# Nanobody mutations against an Alistipes N-acetyltransferase

This site on an N-acetyltransferase from Alistipes sp. mixes acidic side chains with aromatic and aliphatic ones across strands and loops. The chemical problem is to cover the nonpolar surface without stripping water from carboxylates and backbone groups that then have no partner.

Target sequence: MAKHNVKNNRDEERYEMEVDGELAVIEYDFPQEGVIVLTHTFVPEHLEGRGLGSELVEAVLGDIRDQGWKMVPQCGFVAHYVQRHPQWEELLYNEVTVE

Starting nanobody: QVQLVESGGGLVQAGGSLRLSCAVSGRTDSVYAVGWFRQAPGKEREFVATITWRRGATLYADSVKGRFTISRDTAKNMVFLQMNSLKIEDTALYYCAVRLRSKNRPFSPNAPYDYWGQGTQVTVSS

In silico complex, binder last:
Amino acid sequence: MAKHNVKNNRDEERYEMEVDGELAVIEYDFPQEGVIVLTHTFVPEHLEGRGLGSELVEAVLGDIRDQGWKMVPQCGFVAHYVQRHPQWEELLYNEVTVE
Amino acid sequence: QVQLVESGGGLVQAGGSLRLSCAVSGRTDSVYAVGWFRQAPGKEREFVATITWRRGATLYADSVKGRFTISRDTAKNMVFLQMNSLKIEDTALYYCAVRLRSKNRPFSPNAPYDYWGQGTQVTVSS
């Protein structure tokens, strides 16, 4: 099974995964250097139920780890995913150490 | 060049509220984020809150979370800090600061904001 390519679109400040001519995206901002806030997740309705949201999240979390960033998942989809996959908890920005 | 002017500081009793304003002027088309910082006498400057310009994403220091709210008005190039339930330990000189878009390269954990205001004093009394 081929995994879909996930691109970090820096100009639009979102990760993009194109499937069947449509985009699934995770939007973000960098309010502080090295801290990425994931603000919204959008998966087109006809792509739901195919595990594509999970594929997108896994690729995004992998990139965040490779970049050495910490994250704040303000979108519920990513927050829920991390709760169910605790190996990714190490990427969470530590709210008690704000300096 | 970007210029920052804070206002709204003053003397307030513990439990009270203040609203700080930061007016951002100059080359505002390159603003990425505006933050608030504070420095009490004899202490290092500490982060309080930040907001991004495009999407309005916010980040707060744990010590102020739930009590302070940062907001912005991009049309007027203003950033606000609403401070509620103030404590004596919130006494400090409060600065606004701006981060410009070109600062996302290269990554540096110690790369702070580009321009700083002069600060506005907040004094919380018992």
């Amino acid at each position: 099974m081929a995994k879909h390519n996930v691109k970090n679109n820096r100009d639009e400040e979102r990760y993009e995964m194109e499937v069947d001519g449509e985009l699934a995206v995770i939007e973000y901002d960098f309010p502080q250097e090295g801290v990425i806030v994931l603000t919204h997740t959008f998966v087109p309705e006809h792509l739901e139920g195919r595990g594509l949201g999970s594929e997108l999240v896994e690729a995004v979390l992998g990139d965040i780890r490779d970049q050495g960033w910490k994250m704040v998942p303000q979108c519920g989809f990513v927050a829920h995913y991390v709760q169910r996959h605790p190996q990714w908890e190490e990427l969470l920005y530590n709210e008690v150490t704000v300096e | 060049q970007v210029q920052l002017v804070e206002s709204g500081g003053g003397l307030v009793q513990a439990g009270g509220s203040l609203r700080l304003s930061c007016a951002v002027s100059g080359r505002t088309d390159s603003v990425y984020a505006v933050g608030w910082f504070r420095q009490a006498p004899g202490k290092e400057r500490e982060f309080v809150a930040t907001i991004t310009w495009r999407r309005g994403a916010t980040l707060y220091a744990d010590s102020v979370k739930g009590r302070f709210t940062i907001s912005r008005d991009t049309a007027k190039n203003m950033v606000f800090l609403q401070m509620n339930s103030l404590k004596i330990e919130d006494t400090a000189l409060y600065y606004c600061a701006v981060r410009l878009r070109s600062k996302n390269r290269p990554f540096s954990p110690n790369a702070p904001y580009d321009y700083w205001g002069q600060g506005t004093q907040v004094t919380v009394s018992s």

All structures and binding effects here are computed, and only experiments could confirm them. Numbering runs sequentially along each chain and follows no antibody scheme.

At the start, the binder's CDR2 sets Arg54 and Arg55 against an acidic cluster formed by target Glu12, Glu13, Glu27 and Asp29, while binder Leu59 rests on target Pro31, Gln32 and Tyr93. CDR1 and CDR3 add contacts nearby. Each mutant is built on and compared with the incumbent, the best design so far.

## R105F

R105F in CDR3 is predicted to be neutral and is not kept. The arginine has no stable partner, whereas the phenylalanine lies against target Phe30, as does neighbouring binder Pro106. The added packing brings no evident advantage.

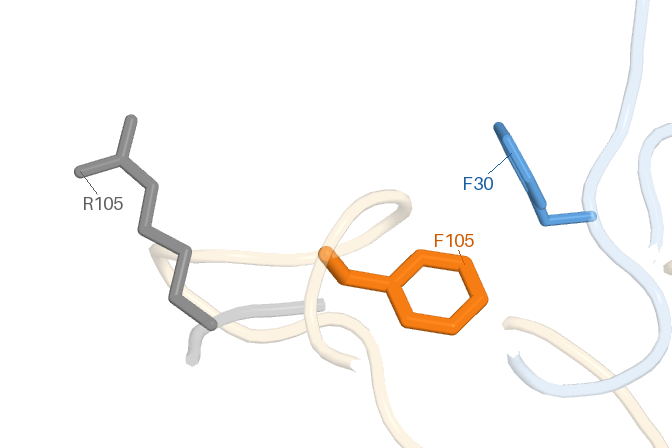
R105F near target Phe30, with the old side chain gray, the new one orange and the target residue blue. Dashes in these pictures mark polar contacts in a single prediction; a bond that most other predictions lack is treated as absent in the text.

## R105F+A111V

R105F+A111V scores far above the starting design and becomes the incumbent. Binder Phe105 now covers target Phe30, Gln32 and Glu33. Further along CDR3, Val111 makes a backbone hydrogen bond to target Glu33, which alanine only grazes. The valine is all that differs from the previous mutant, so it may help position the loop, though it is untested without Phe105.

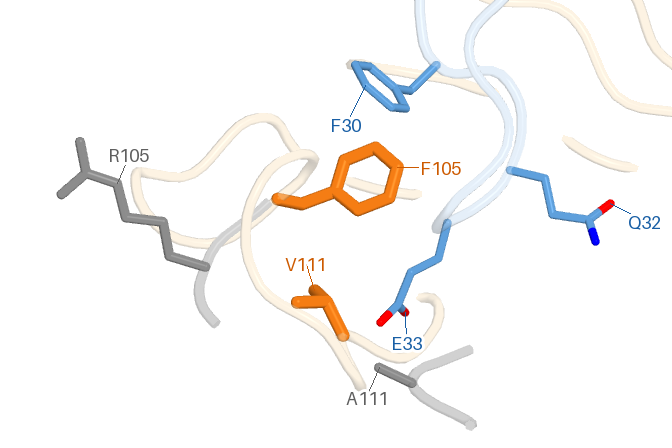
R105F+A111V with target Phe30, Gln32 and Glu33.

## G56T

G56T in CDR2 is predicted to be beneficial and is carried forward. Glycine only brushes target Asp29, while the threonine backbone hydrogen-bonds to target Gln74. Replacing a flexible glycine plausibly steadies a useful loop conformation, although binder Tyr32 loses some packing.

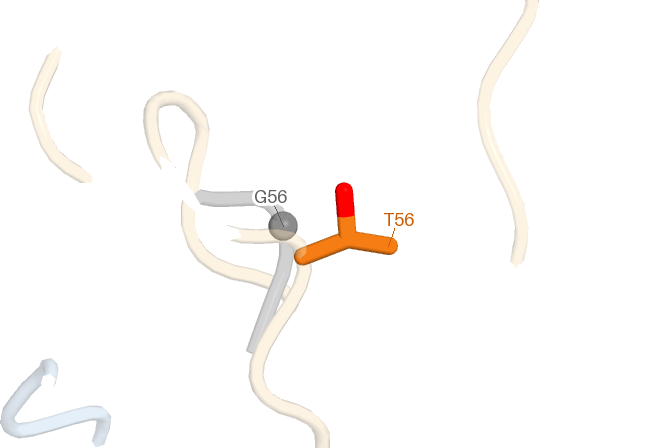
G56T, with no target residue near enough to draw.

## L59W

L59W in CDR2 gives a much poorer predicted binder. Tryptophan touches the same target residues as leucine: Pro31, Gln32, Val35 and Tyr93. However, binder Thr56 and Thr58 lose their backbone hydrogen bonds to target Gln74, suggesting that the bulky ring displaces the adjoining chain.

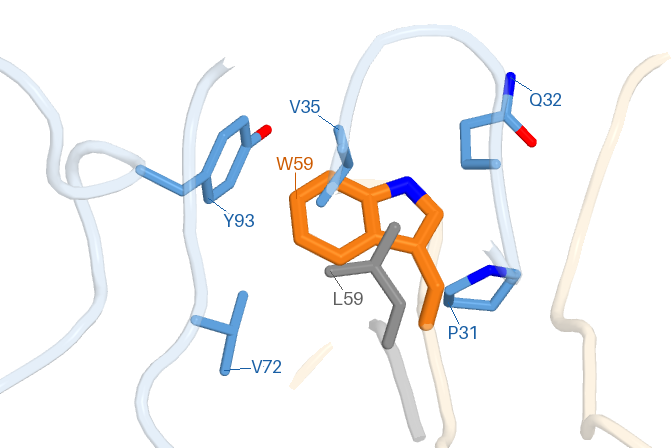
L59W among target Pro31, Gln32, Val35, Val72 and Tyr93.

## Y32H+R54N

Y32H+R54N scores far below the incumbent. In CDR1, histidine trades tyrosine's hydrogen bond to the target Phe30 backbone for one to Asp29. In CDR2, asparagine gives up arginine's salt bridges to target Glu12 and Glu13. Losing charge beside these acids is a likely cost, but the two mutations cannot be separated.

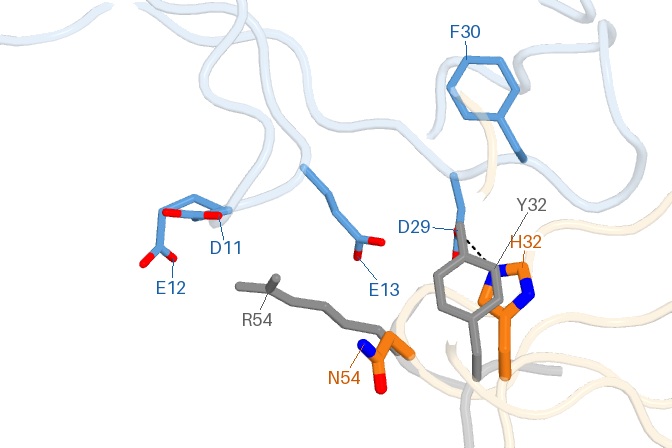
Y32H+R54N with target Glu12, Glu13, Asp29 and Phe30.

## L59I

L59I scores about level with the incumbent, so leucine stays. Isoleucine meets the same target patch, and its similar size and hydrophobicity seem sufficient even though binder Thr56 loses its bond to target Gln74.

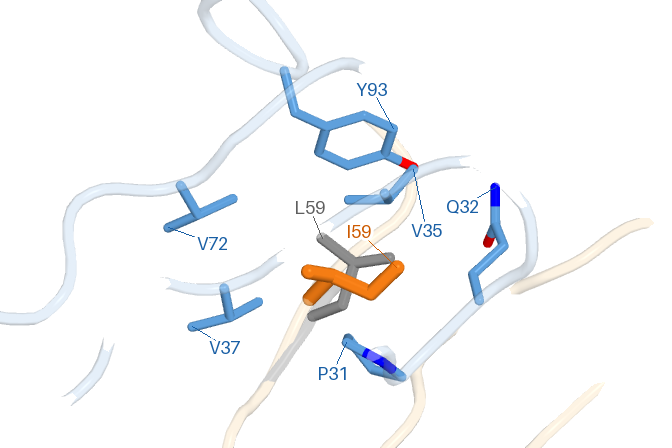
L59I beside target Pro31, Gln32, Val35 and Tyr93.

## F105Q

F105Q is predicted to be deleterious. The packing against target Phe30, Gln32 and Glu33 disappears, and glutamine finds no lasting partner. The ring therefore appears to contribute in this background, despite its neutral result in the starting design.

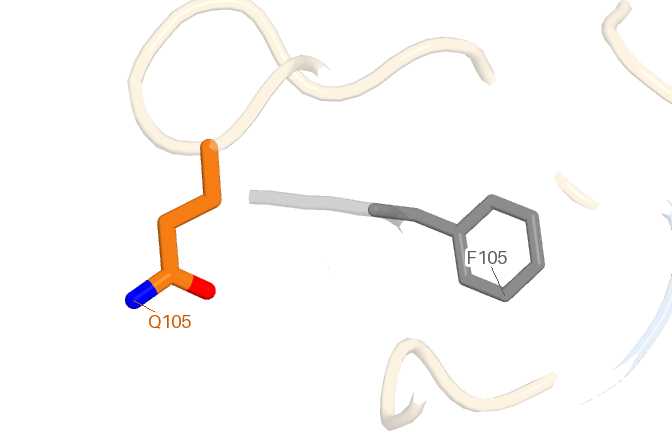
F105Q, with no target residue within drawing range.

## T50I+L59F

The CDR2 pair T50I+L59F is a far poorer predicted binder. Binder Ile50 touches target Pro31 as threonine does, and Phe59 adds target Val72 to leucine's contacts, but binder Arg54 and Thr56 lose hydrogen bonds. Crowding by the ring would fit the tryptophan result, though T50I may share the blame.

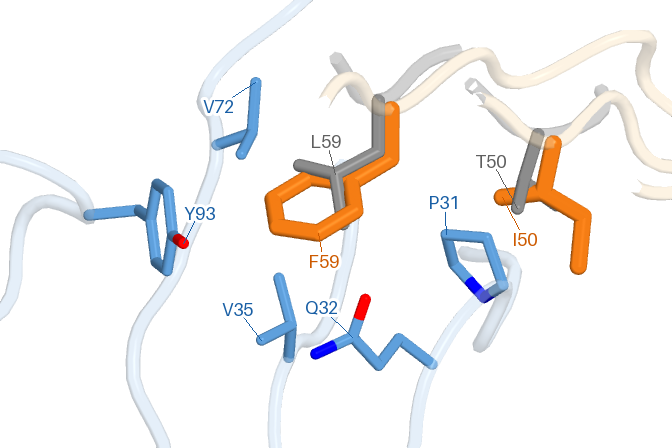
T50I+L59F with target Pro31, Gln32, Val35, Val72 and Tyr93.

## Y32K

Y32K is predicted to be strongly deleterious. Lysine replaces the hydrogen bond to the target Phe30 backbone with salt bridges to Glu13 and Asp29, while binder Arg55 loses its own bridge to target Glu13. The new charge may compete for acids that already have a partner.

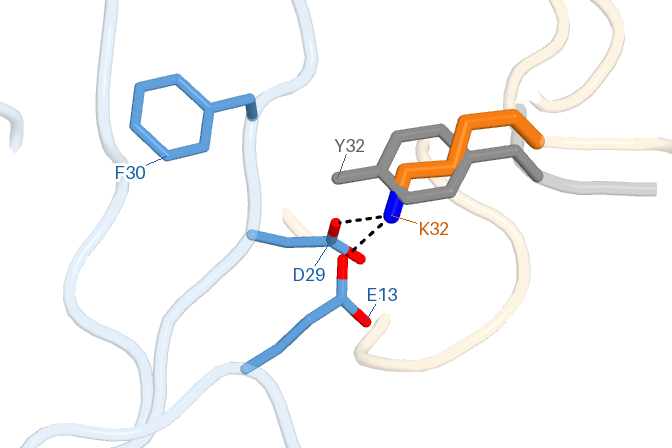
Y32K near target Glu13, Asp29 and Phe30.

## L59Q

L59Q scores below the incumbent. Glutamine keeps all of leucine's neighbours, so the contacts alone do not explain the drop. One possibility is the cost of dehydrating an amide against a largely nonpolar patch.

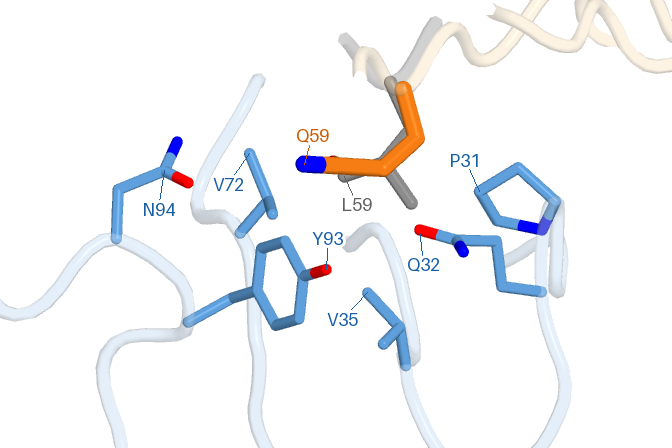
L59Q beside target Pro31, Gln32, Val35 and Tyr93.

## A57H+L59V

With A57H+L59V, the design scores far below the incumbent. Binder Ala57 rests on target Val37, whereas histidine contacts Thr39 and hydrogen-bonds to Asp29. The shorter Val59 no longer reaches target Gln32, and binder Arg54 and Arg55 lose bonds to target Glu12. Either mutation could be unsettling CDR2.

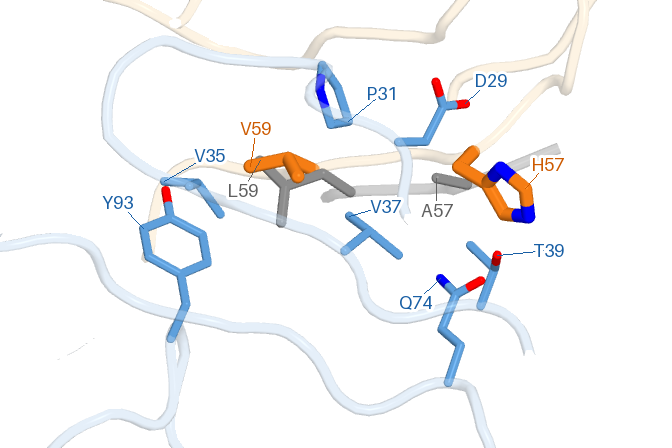
A57H+L59V with target Asp29, Pro31, Val35, Val37, Thr39 and Tyr93.

## Y32F

Y32F makes a much poorer predicted binder. The ring lies against target Asp29 and Phe30, but without a hydroxyl it cannot hydrogen-bond to the Phe30 backbone. Binder Arg55 also loses salt bridges to target Glu13 and Asp29. Every mutant replacing Tyr32 disturbs Arg55, which suggests that tyrosine supports the wider polar network.

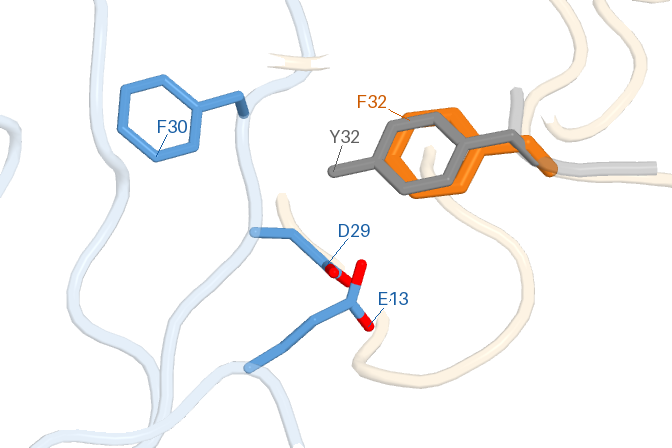
Y32F near target Glu13, Asp29 and Phe30.

## A57T+P106L

A57T+P106L is predicted to be strongly deleterious. Binder Thr57 keeps the contact with target Val37, adds Thr39 and hydrogen-bonds to Asp29. In CDR3, leucine loses proline's packing on target Phe30 and only skims Arg10 and Asp11. The nanobody also shifts on the target, and neither mutation can be singled out.

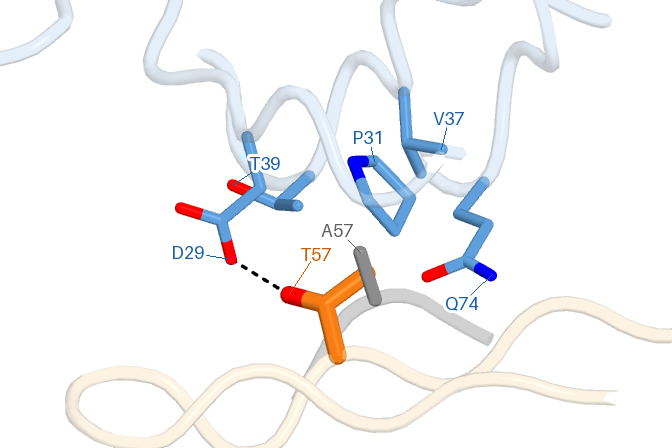
The A57T site with target Asp29, Pro31, Val37, Thr39 and Gln74.

## R55S

R55S scores below the incumbent. Arginine forms salt bridges with target Glu13, Glu27 and Asp29 and hydrogen-bonds to the backbones of Glu12, Glu13 and Tyr28. Serine holds only target Asp29 and Thr39. Binder Arg54 picks up a bridge to target Asp29, which may cushion the loss.

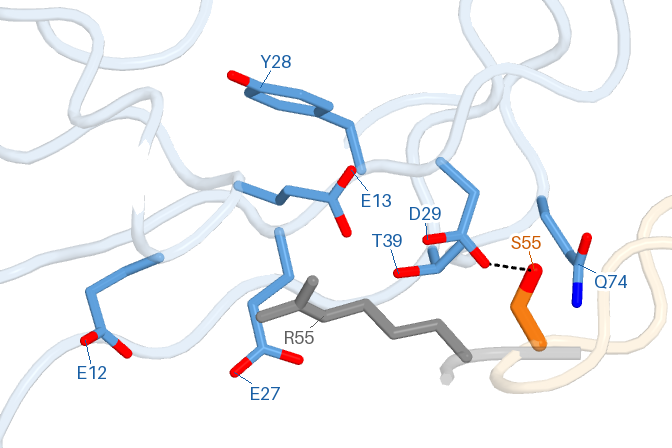
R55S facing target Glu12, Glu13, Glu27, Tyr28, Asp29 and Thr39.

## Y113M

Y113M in CDR3 gives a better predicted binder and becomes the incumbent. Tyrosine is only marginally in touch with target Pro31 by this stage, and methionine makes no persistent contact. The interface offers no clear explanation for the gain.

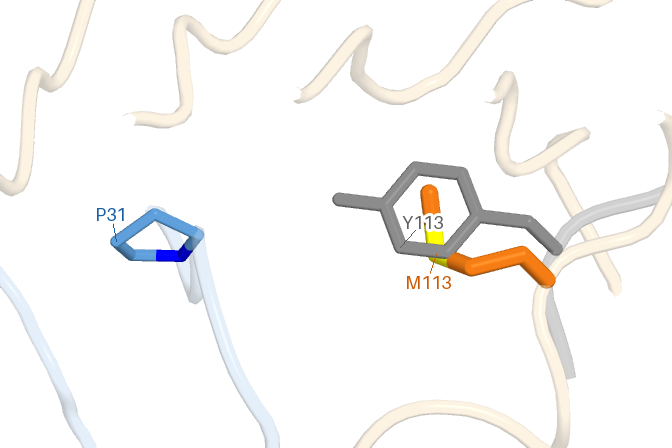
Y113M near target Pro31.

## P106I

P106I scores far below the new incumbent. Isoleucine leaves target Phe30 for Arg10 and Glu13, and binder Arg55 loses contacts, including its bridge to target Asp29. Proline's constrained ring may hold CDR3 against the target, a reading consistent with the earlier mutant containing P106L.

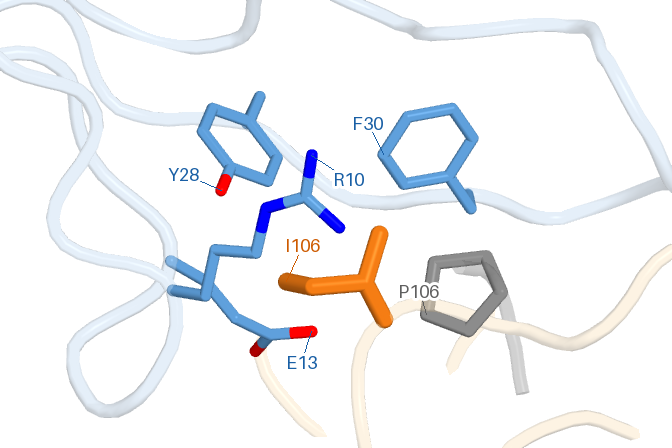
P106I with target Arg10, Glu13, Tyr28 and Phe30.

## L59E+R101G

L59E+R101G is predicted to be strongly deleterious. The complex cannot be modelled reliably, so its new contacts are unknown. The mutations put an acid where leucine covers a mostly nonpolar patch and remove the CDR3 arginine that pairs with target Glu13. Both could plausibly hurt at an acidic site.

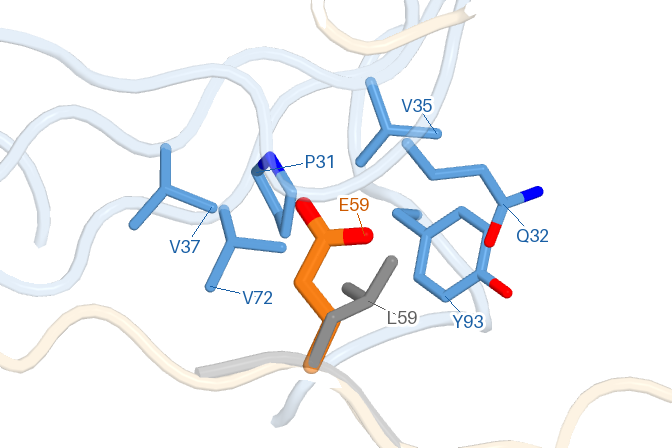
L59E overlaid on the incumbent's pose, with target Pro31, Gln32, Val35 and Tyr93.

## G56T+R105F+A111V+Y113M

The best design overall carries these four mutations. It scores far above the starting nanobody, and its interface is predicted with confidence.

Final sequence: QVQLVESGGGLVQAGGSLRLSCAVSGRTDSVYAVGWFRQAPGKEREFVATITWRRTATLYADSVKGRFTISRDTAKNMVFLQMNSLKIEDTALYYCAVRLRSKNFPFSPNVPMDYWGQGTQVTVSS

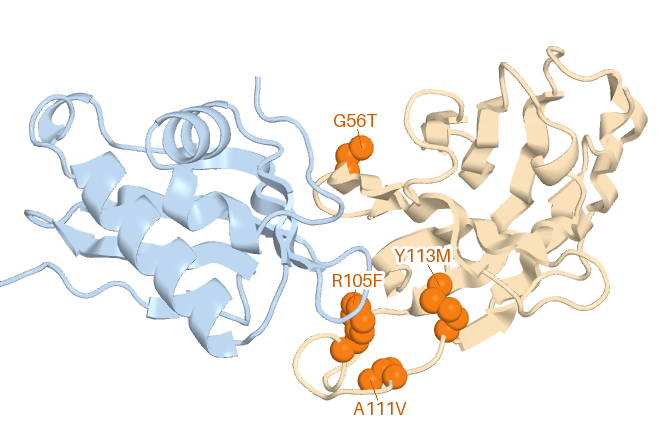
The final complex, with the target pale blue, the binder pale orange and the mutated side chains as orange spheres.

## What this target wants from a binder

The predictions favor arginines at binder positions 54 and 55, and probably 101, facing the target's acidic cluster. Only Arg55 is tested alone. Beside them, position 32 does best as tyrosine, with its hydroxyl reaching the target Phe30 backbone. Position 59 suits a medium-sized aliphatic residue, leucine or isoleucine, against target Pro31, Val35 and Tyr93.

In CDR3, the models favor Phe105 and Pro106 over target Phe30, accompanied by Val111 and, for unclear reasons, Met113. Backbone placement also appears to matter, with binder Thr56 and Thr58 both bonding to target Gln74 through the main chain.

The predictions argue against aromatic or polar residues at binder position 59, replacing Tyr32 or Pro106, and removing the interface arginines. Enlarging Ala57 is suspect too, though it is tried only in pairs. A new contact is no guarantee of a better predicted binder, since several mutants gain one while losing established bonds nearby.